User: The target is a DUF1330 domain-containing protein.

Target sequence: MSKGYWVVAYRSISDPAKSAAYVKLAVPVVEKAKGRFLTLGGQVVAHEAGVAERTVVIEFDSFELAVATHDSEDYQKALTVLGDGADRDFRIVEGAD

Starting minibinder sequence: SEDEREKERIKREFEEKYREWVRQGATPAEAEFYRTMFEVLSPIRDAKGLRSLLDEFEELFRTFSRARAAQ

Modelled complex:
């Protein structure tokens, strides 16, 4: 069964308060789904259209679980709290294995 | 454990950096962001992950400071 990945590449954080409120709600959802933070913080090097800003990679036990976690009621509530507080390129991708 | 001892050192370092960021002009919202992120993530990251998070906060502080200066 292939893993699933959230790849969340930030472009900017314009409202730190909304971003903090989002994290308080989002992290428990990821933990409940047994998501594993593969990156969180640290150096980012950007090329081409990339932006050297916060980049979060989360591994889930399956692609379907990664999608379901994003679509869950609790995660959608966290997204509402985030609102326009950050601009992100958010992708969910199936692992190669 | 070695990981728990290193996490304790990183927590002390965070408190020192936090005070310095505030002295250097971090807004209340930015300061709350650093503290909230650290508190929420510290139970779920090992020491290496917490070290990386502190490095990210330092870069975010510079980014926020440049944005304020550009106004």
């Amino acid at each position: 069964m292939s893993k699933g990945y959230w790849v969340v590449a930030y472009r900017s954080i314009s409202d730190p308060a909304k971003s903090a409120a989002y994290v308080k709600l989002a992290v428990p959802v990821v933990e409940k789904a047994k998501g594993r933070f593969l990156t969180l913080g640290g150096q980012v090097v950007a090329h081409e259209a990339g932006v050297a800003e916060r980049t979060v990679v989360i591994e889930f036990d399956s692609f379907e679980l990664a999608v379901a976690t994003h679509d869950s009621e609790d995660y959608q509530k966290a997204l509402t709290v985030l609102g326009d507080g950050a601009d992100r390129d958010f992708r969910i991708v199936e692992g190669a294995d | 454990s070695e990981d728990e001892r290193e996490k304790e050192r990183i927590k002390r370092e965070f408190e020192e950096k936090y005070r310095e960021w505030v002295r250097q002009g971090a807004t209340p919202a930015e300061a709350e962001f650093y503290r909230t992120m650290f508190e929420v993530l510290s139970p779920i990251r090992d020491a290496k992950g917490l070290r990386s998070l502190l490095d990210e906060f330092e870069e975010l502080f510079r980014t926020f400071s440049r944005a304020r200066a550009a106004q």

Advisor: Every structure here, and every gain, loss or tie, is computed rather than measured.

User: What does the binder mutation E59→R, in helix 3, do?

Advisor: Predicted affinity rises sharply. E59 has no steady partner, whereas arginine hydrogen-bonds to the backbone of the target's G41 and G42 and rests against Q43. Its long side chain, tipped with hydrogen-bond donors, probably suits this loop's carbonyls. R59 is carried forward.

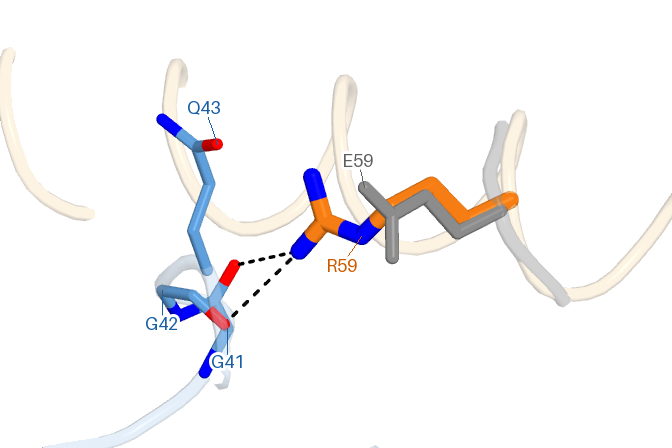
E59→R beside target G41, G42 and Q43, with the old side chain gray, the new one orange and target residues blue. The close-ups each come from a single predicted structure, whose polar contacts are dashed; the text counts only contacts that most of the models share.

User: What about adding T36→Y, R45→V and T63→K?

Advisor: This candidate ranks far lower than the best design so far. Binder position 36 keeps target A20 but loses K24, and loop position 45 loses a backbone hydrogen bond and most of its contact with target L40. K63 gains a salt bridge to target E53, apparently too little to compensate, though the individual effects cannot be separated.

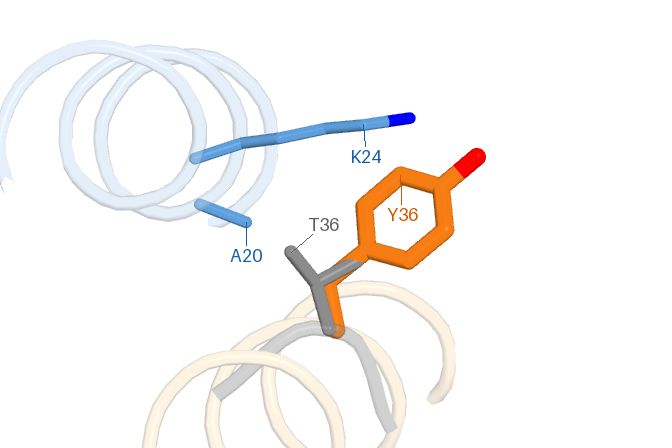
T36→Y with target A20 and K24.

User: And E56→G in helix 3?

Advisor: It is expected to be a much weaker binder. E56 lies against target G41 and forms a salt bridge with R54; with glycine, the binder cannot be placed reliably. This design may depend on that charge pair.

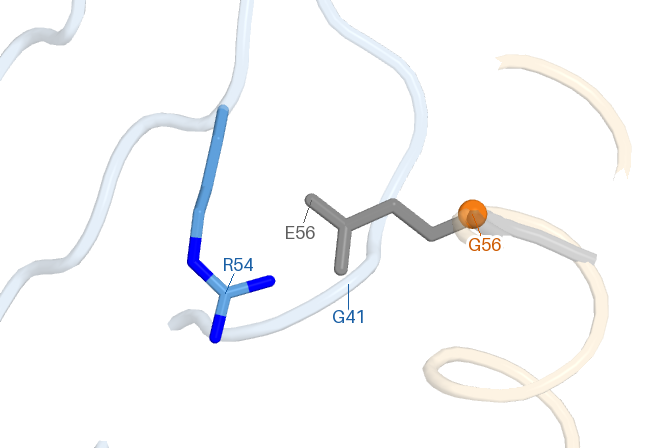
E56→G laid onto the earlier pose, with target G41 and R54.

User: How does R59→Q fare?

Advisor: Predicted affinity falls steeply. Arginine's contacts with target G41, G42 and Q43 vanish, and glutamine finds no lasting replacement, perhaps because it is shorter.

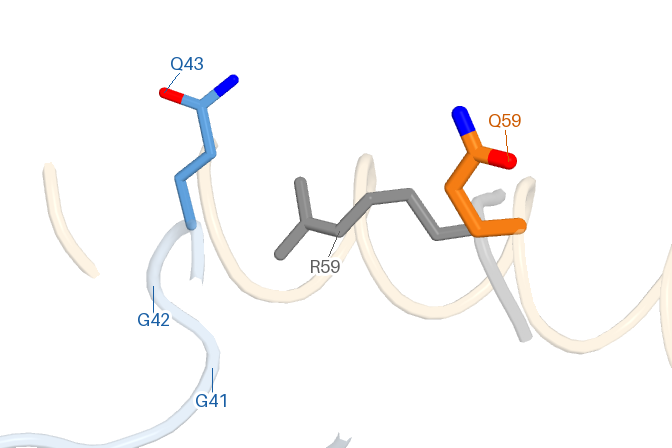
R59→Q with target G41, G42 and Q43.

User: And R59→K?

Advisor: It is far inferior by the score. Lysine hydrogen-bonds to the target backbone at A52 instead of G41 and G42, suggesting that positive charge alone does not reproduce arginine's hold.

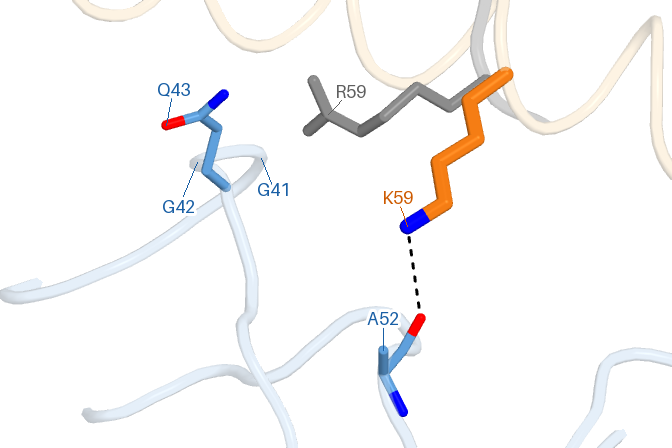
R59→K with target G41, G42, Q43 and A52.

User: What happens with E30→R, V40→M and R45→M together?

Advisor: The candidate is predicted to bind much more weakly. Beforehand, E30 touches target P16, V40 nestles among target V23, K24 and V27, and R45 hydrogen-bonds to target L40. Afterwards no dependable binding arrangement emerges, so no single mutation can be blamed.

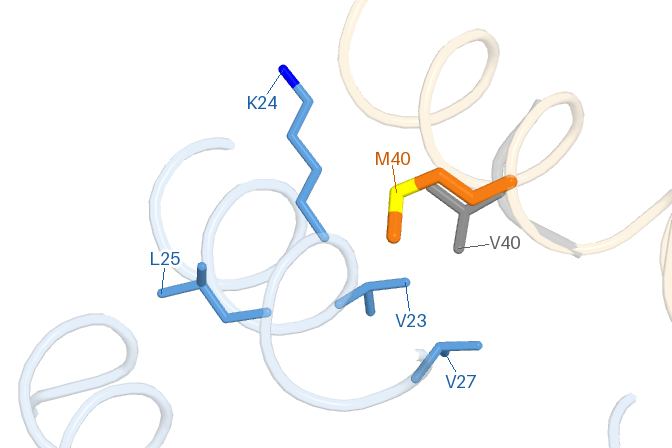
V40→M laid onto the earlier pose, with target V23, K24, L25 and V27.

User: What about E30→Y alone, in helix 2?

Advisor: It ranks lower. Tyrosine keeps the contact with target P16 and adds a hydrogen bond to the I13 backbone. Other contacts shift both ways, with binder I44 losing target F37 and binder R45 losing its hydrogen bond to target L40. The losses may outweigh the gains.

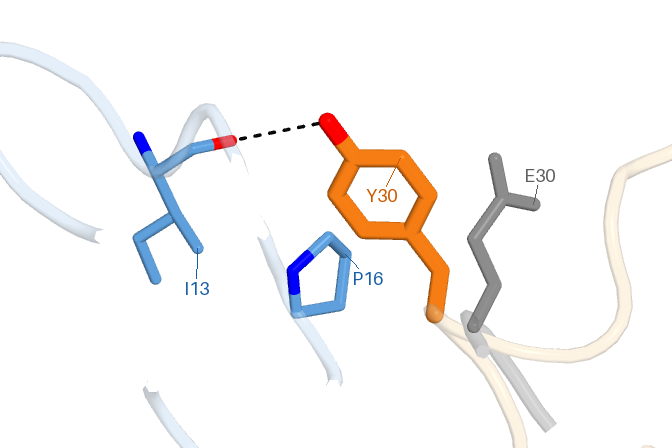
E30→Y with target I13 and P16.

User: And M37→E, in the same helix?

Advisor: Predicted affinity rises. Glutamate touches target V23 as methionine does and adds a salt bridge to target R54, so it seems to suit a spot between a nonpolar patch and a positive charge. E37 joins the best design so far.

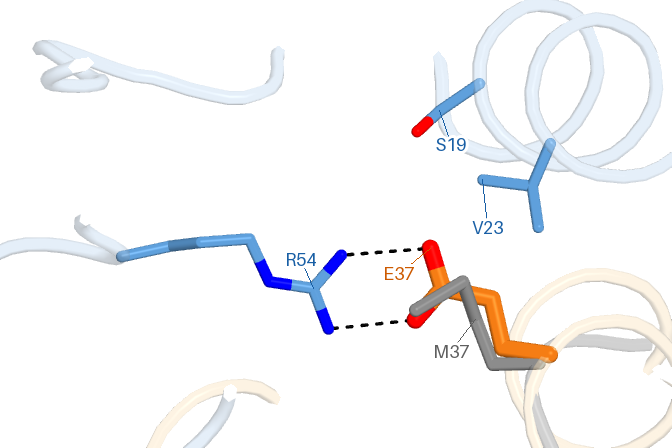
M37→E with target S19, V23 and R54.

User: What does F57→Q in helix 3 do?

Advisor: This candidate is superior by the score, and Q57 is kept. Phenylalanine only grazes target R54, and glutamine has no steady partner. Elsewhere, binder F33 trades target I13 for A20, and binder R45 settles against target L40. These contacts do not clearly explain the gain.

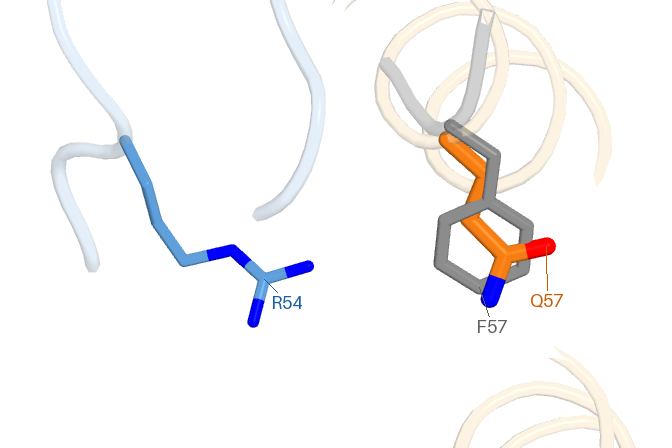
F57→Q with target R54.

User: How does E56→G fare in this design?

Advisor: Predicted affinity is about unchanged, and the mutation is not kept. The salt bridge from position 56 to target R54 goes, but glycine forms a backbone-to-backbone hydrogen bond with target G41. Binder E37 now also pairs with R54, which may explain why a previously costly mutation is tolerated.

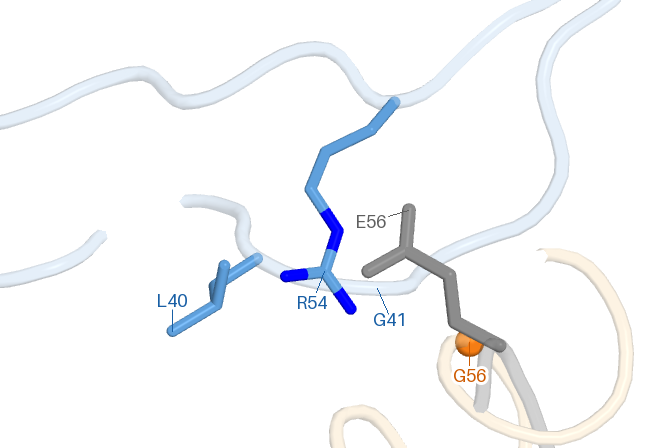
E56→G with target L40, G41 and R54.

User: What about A29→L, V40→I and R59→A?

Advisor: The candidate ranks far lower, and its placement on the target is uncertain. In the best design so far, A29 brushes target P16 and A17, V40 meets target V23, K24 and V27, and R59 bonds to target G41 and G42. Crowding along helix 2 or lost hydrogen bonds could each contribute.

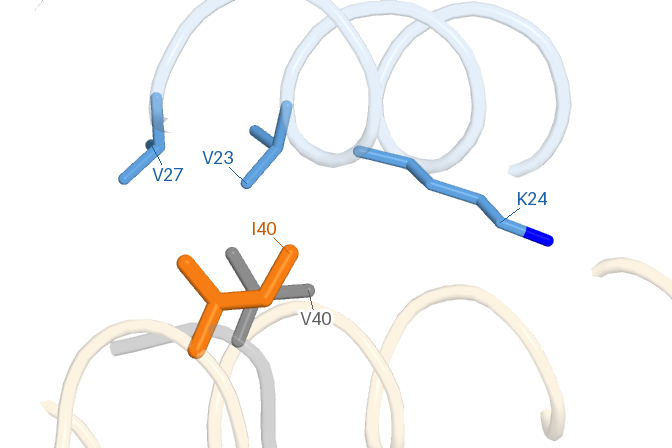
V40→I with target V23, K24 and V27.

User: And F33→L, R45→L and E56→G?

Advisor: This candidate is predicted to bind more tightly, and all three mutations are carried forward. L33 retains phenylalanine's contacts with target P16, S19 and A20. L45 gives up arginine's hold on target L40 for a nonpolar contact with F37, while G56 again swaps the salt bridge for a backbone bond to target G41. Since E56→G alone is neutral, the gain probably involves one or both leucines, possibly in concert with it.

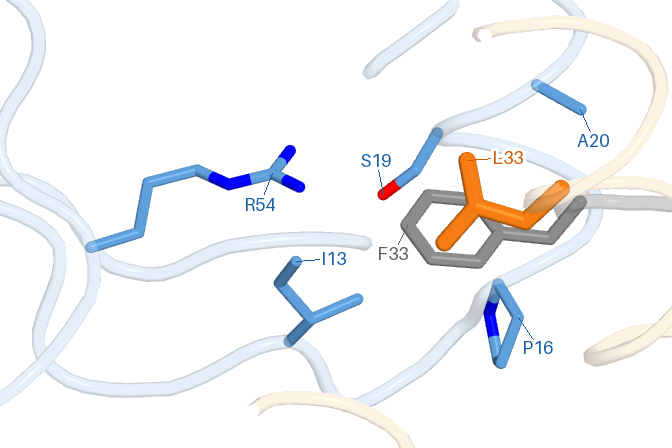
F33→L with target I13, P16, S19, A20 and R54.

User: What comes of E30→S, L33→Y and R59→E?

Advisor: Predicted affinity falls a long way. S30 still touches target P16, and Y33 adds contact with target I13 and a hydrogen bond to R54. However, E59 loses target G41 and Q43, and helix 2 sheds other contacts. Glutamate may be unwelcome near backbone carbonyls, or tyrosine may displace the helix; neither effect is isolated.

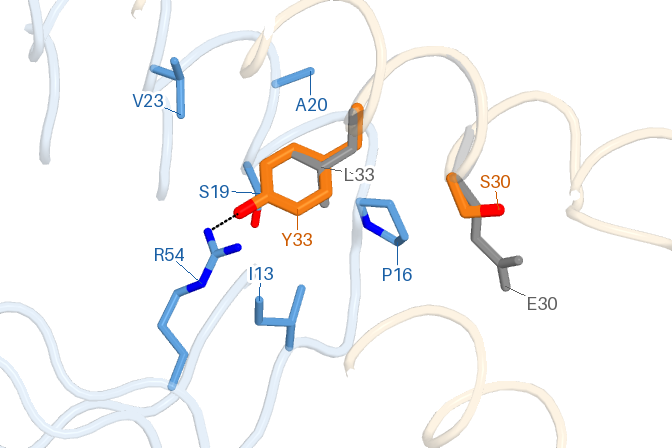
L33→Y and E30→S with target I13, P16, S19, A20, V23 and R54.

User: What about R59→S alone?

Advisor: It ranks about level with the best design so far, which stays as it is. Serine loses the hydrogen bond to target G41 and the contact with Q43, so these appear dispensable here.

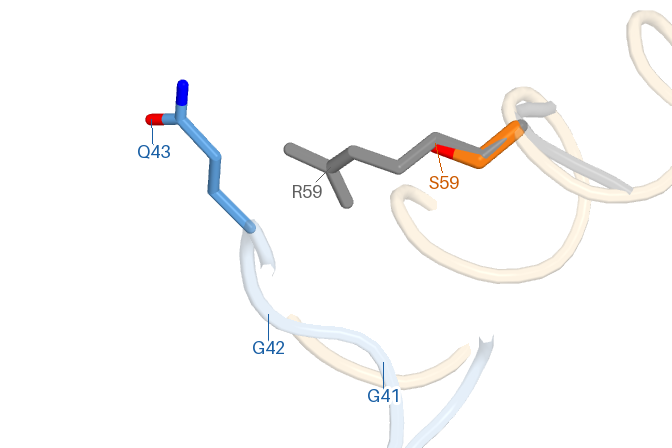
R59→S with target G41, G42 and Q43.

User: And R59→Q in this design?

Advisor: Predicted affinity holds roughly steady, and R59 stays. Glutamine again makes no lasting contact, but without the earlier large penalty. Binder S52 and G56 both hydrogen-bond to the target's G41 loop, and may secure it without arginine.

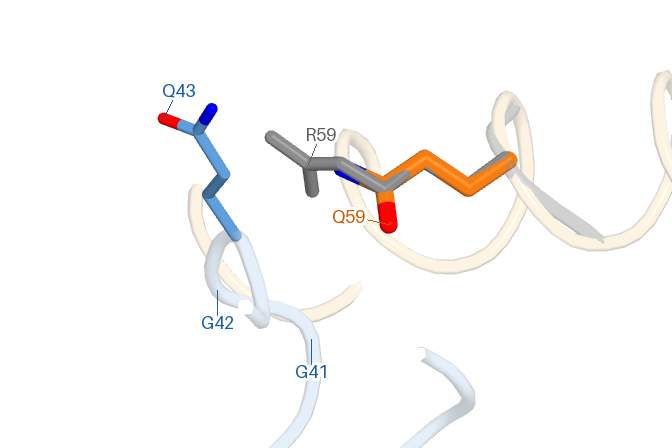
R59→Q beside target G41, G42 and Q43.

User: How about R59→K here?

Advisor: It is comparable by the score and is not adopted. As before, lysine bonds to the backbone of target A52 instead of G41. The same switch with a different outcome suggests that the rest of the interface sets how much position 59 matters.

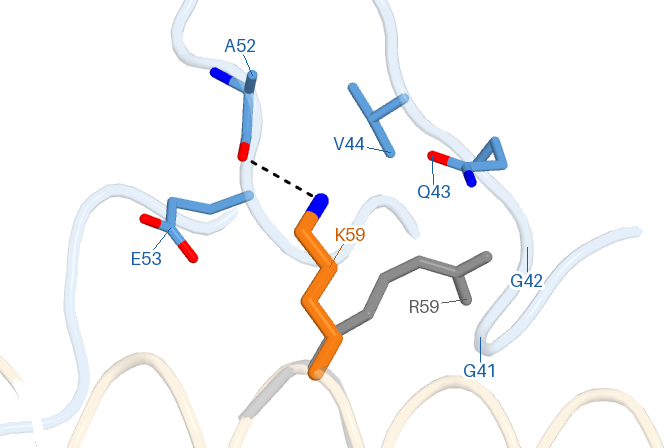
R59→K with target G41, G42, Q43, V44, A52 and E53.

User: What does L60→I in helix 3 do?

Advisor: The candidate is expected to bind about equally well, so L60 remains. Leucine touches target I13, whereas isoleucine leans on target R54, plausibly an even trade between similar nonpolar side chains.

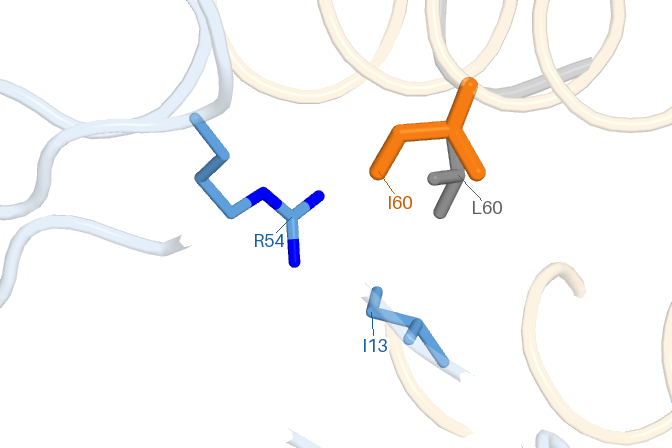
L60→I with target I13 and R54.

User: And G56→H?

Advisor: It is predicted to bind more weakly. Histidine touches target G41 and R54 but lacks glycine's backbone hydrogen bond. Binder L45 moves from target F37 to L40, and binder T36 and V40 lose target V23 and K24 respectively. The ring may hold helix 3 away from the loop and shift the interface.

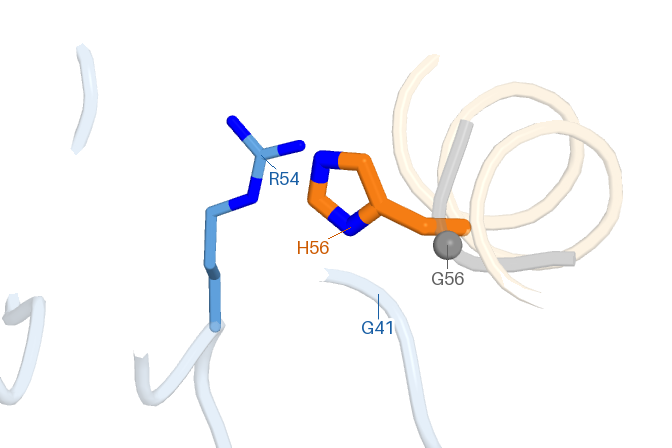
G56→H with target G41 and R54.

User: Which design is best overall?

Advisor: The one carrying F33→L, M37→E, R45→L, E56→G, F57→Q and E59→R. It ranks far higher than the start, and its interface is predicted with confidence.

Final sequence: SEDEREKERIKREFEEKYREWVRQGATPAEAELYRTEFEVLSPILDAKGLRSLLDGQERLFRTFSRARAAQ

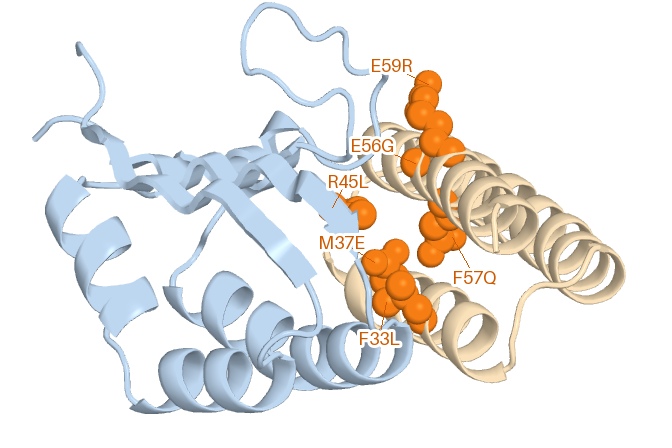
The whole final complex, with the target pale blue, the binder pale orange and side chains that differ from the start as orange spheres.

User: What does this target want from a binder?

Advisor: The predictions favor a largely nonpolar face along the target helix from P16 to E31, supplied by binder L33, T36, V40, L41 and I44. Binder L41, I44 and L45 cover target F37, while binder L60 and F64 cover target I13. They also favor an acidic partner for target R54, here binder E37, and hydrogen bonds to the target backbone at G41 and G42, from binder S52, G56 and R59. Glutamine is preferred to phenylalanine at binder position 57, for unclear reasons.

Arginine is favored at binder position 59, although serine, glutamine and lysine match it in the final design. The predictions argue against tyrosine at 30, histidine at 56, and removing E56 when target R54 has no other acidic partner. Larger residues at binder positions 36 and 40 and glutamate at 59 also merit caution, though they appear only in combinations that rank far lower.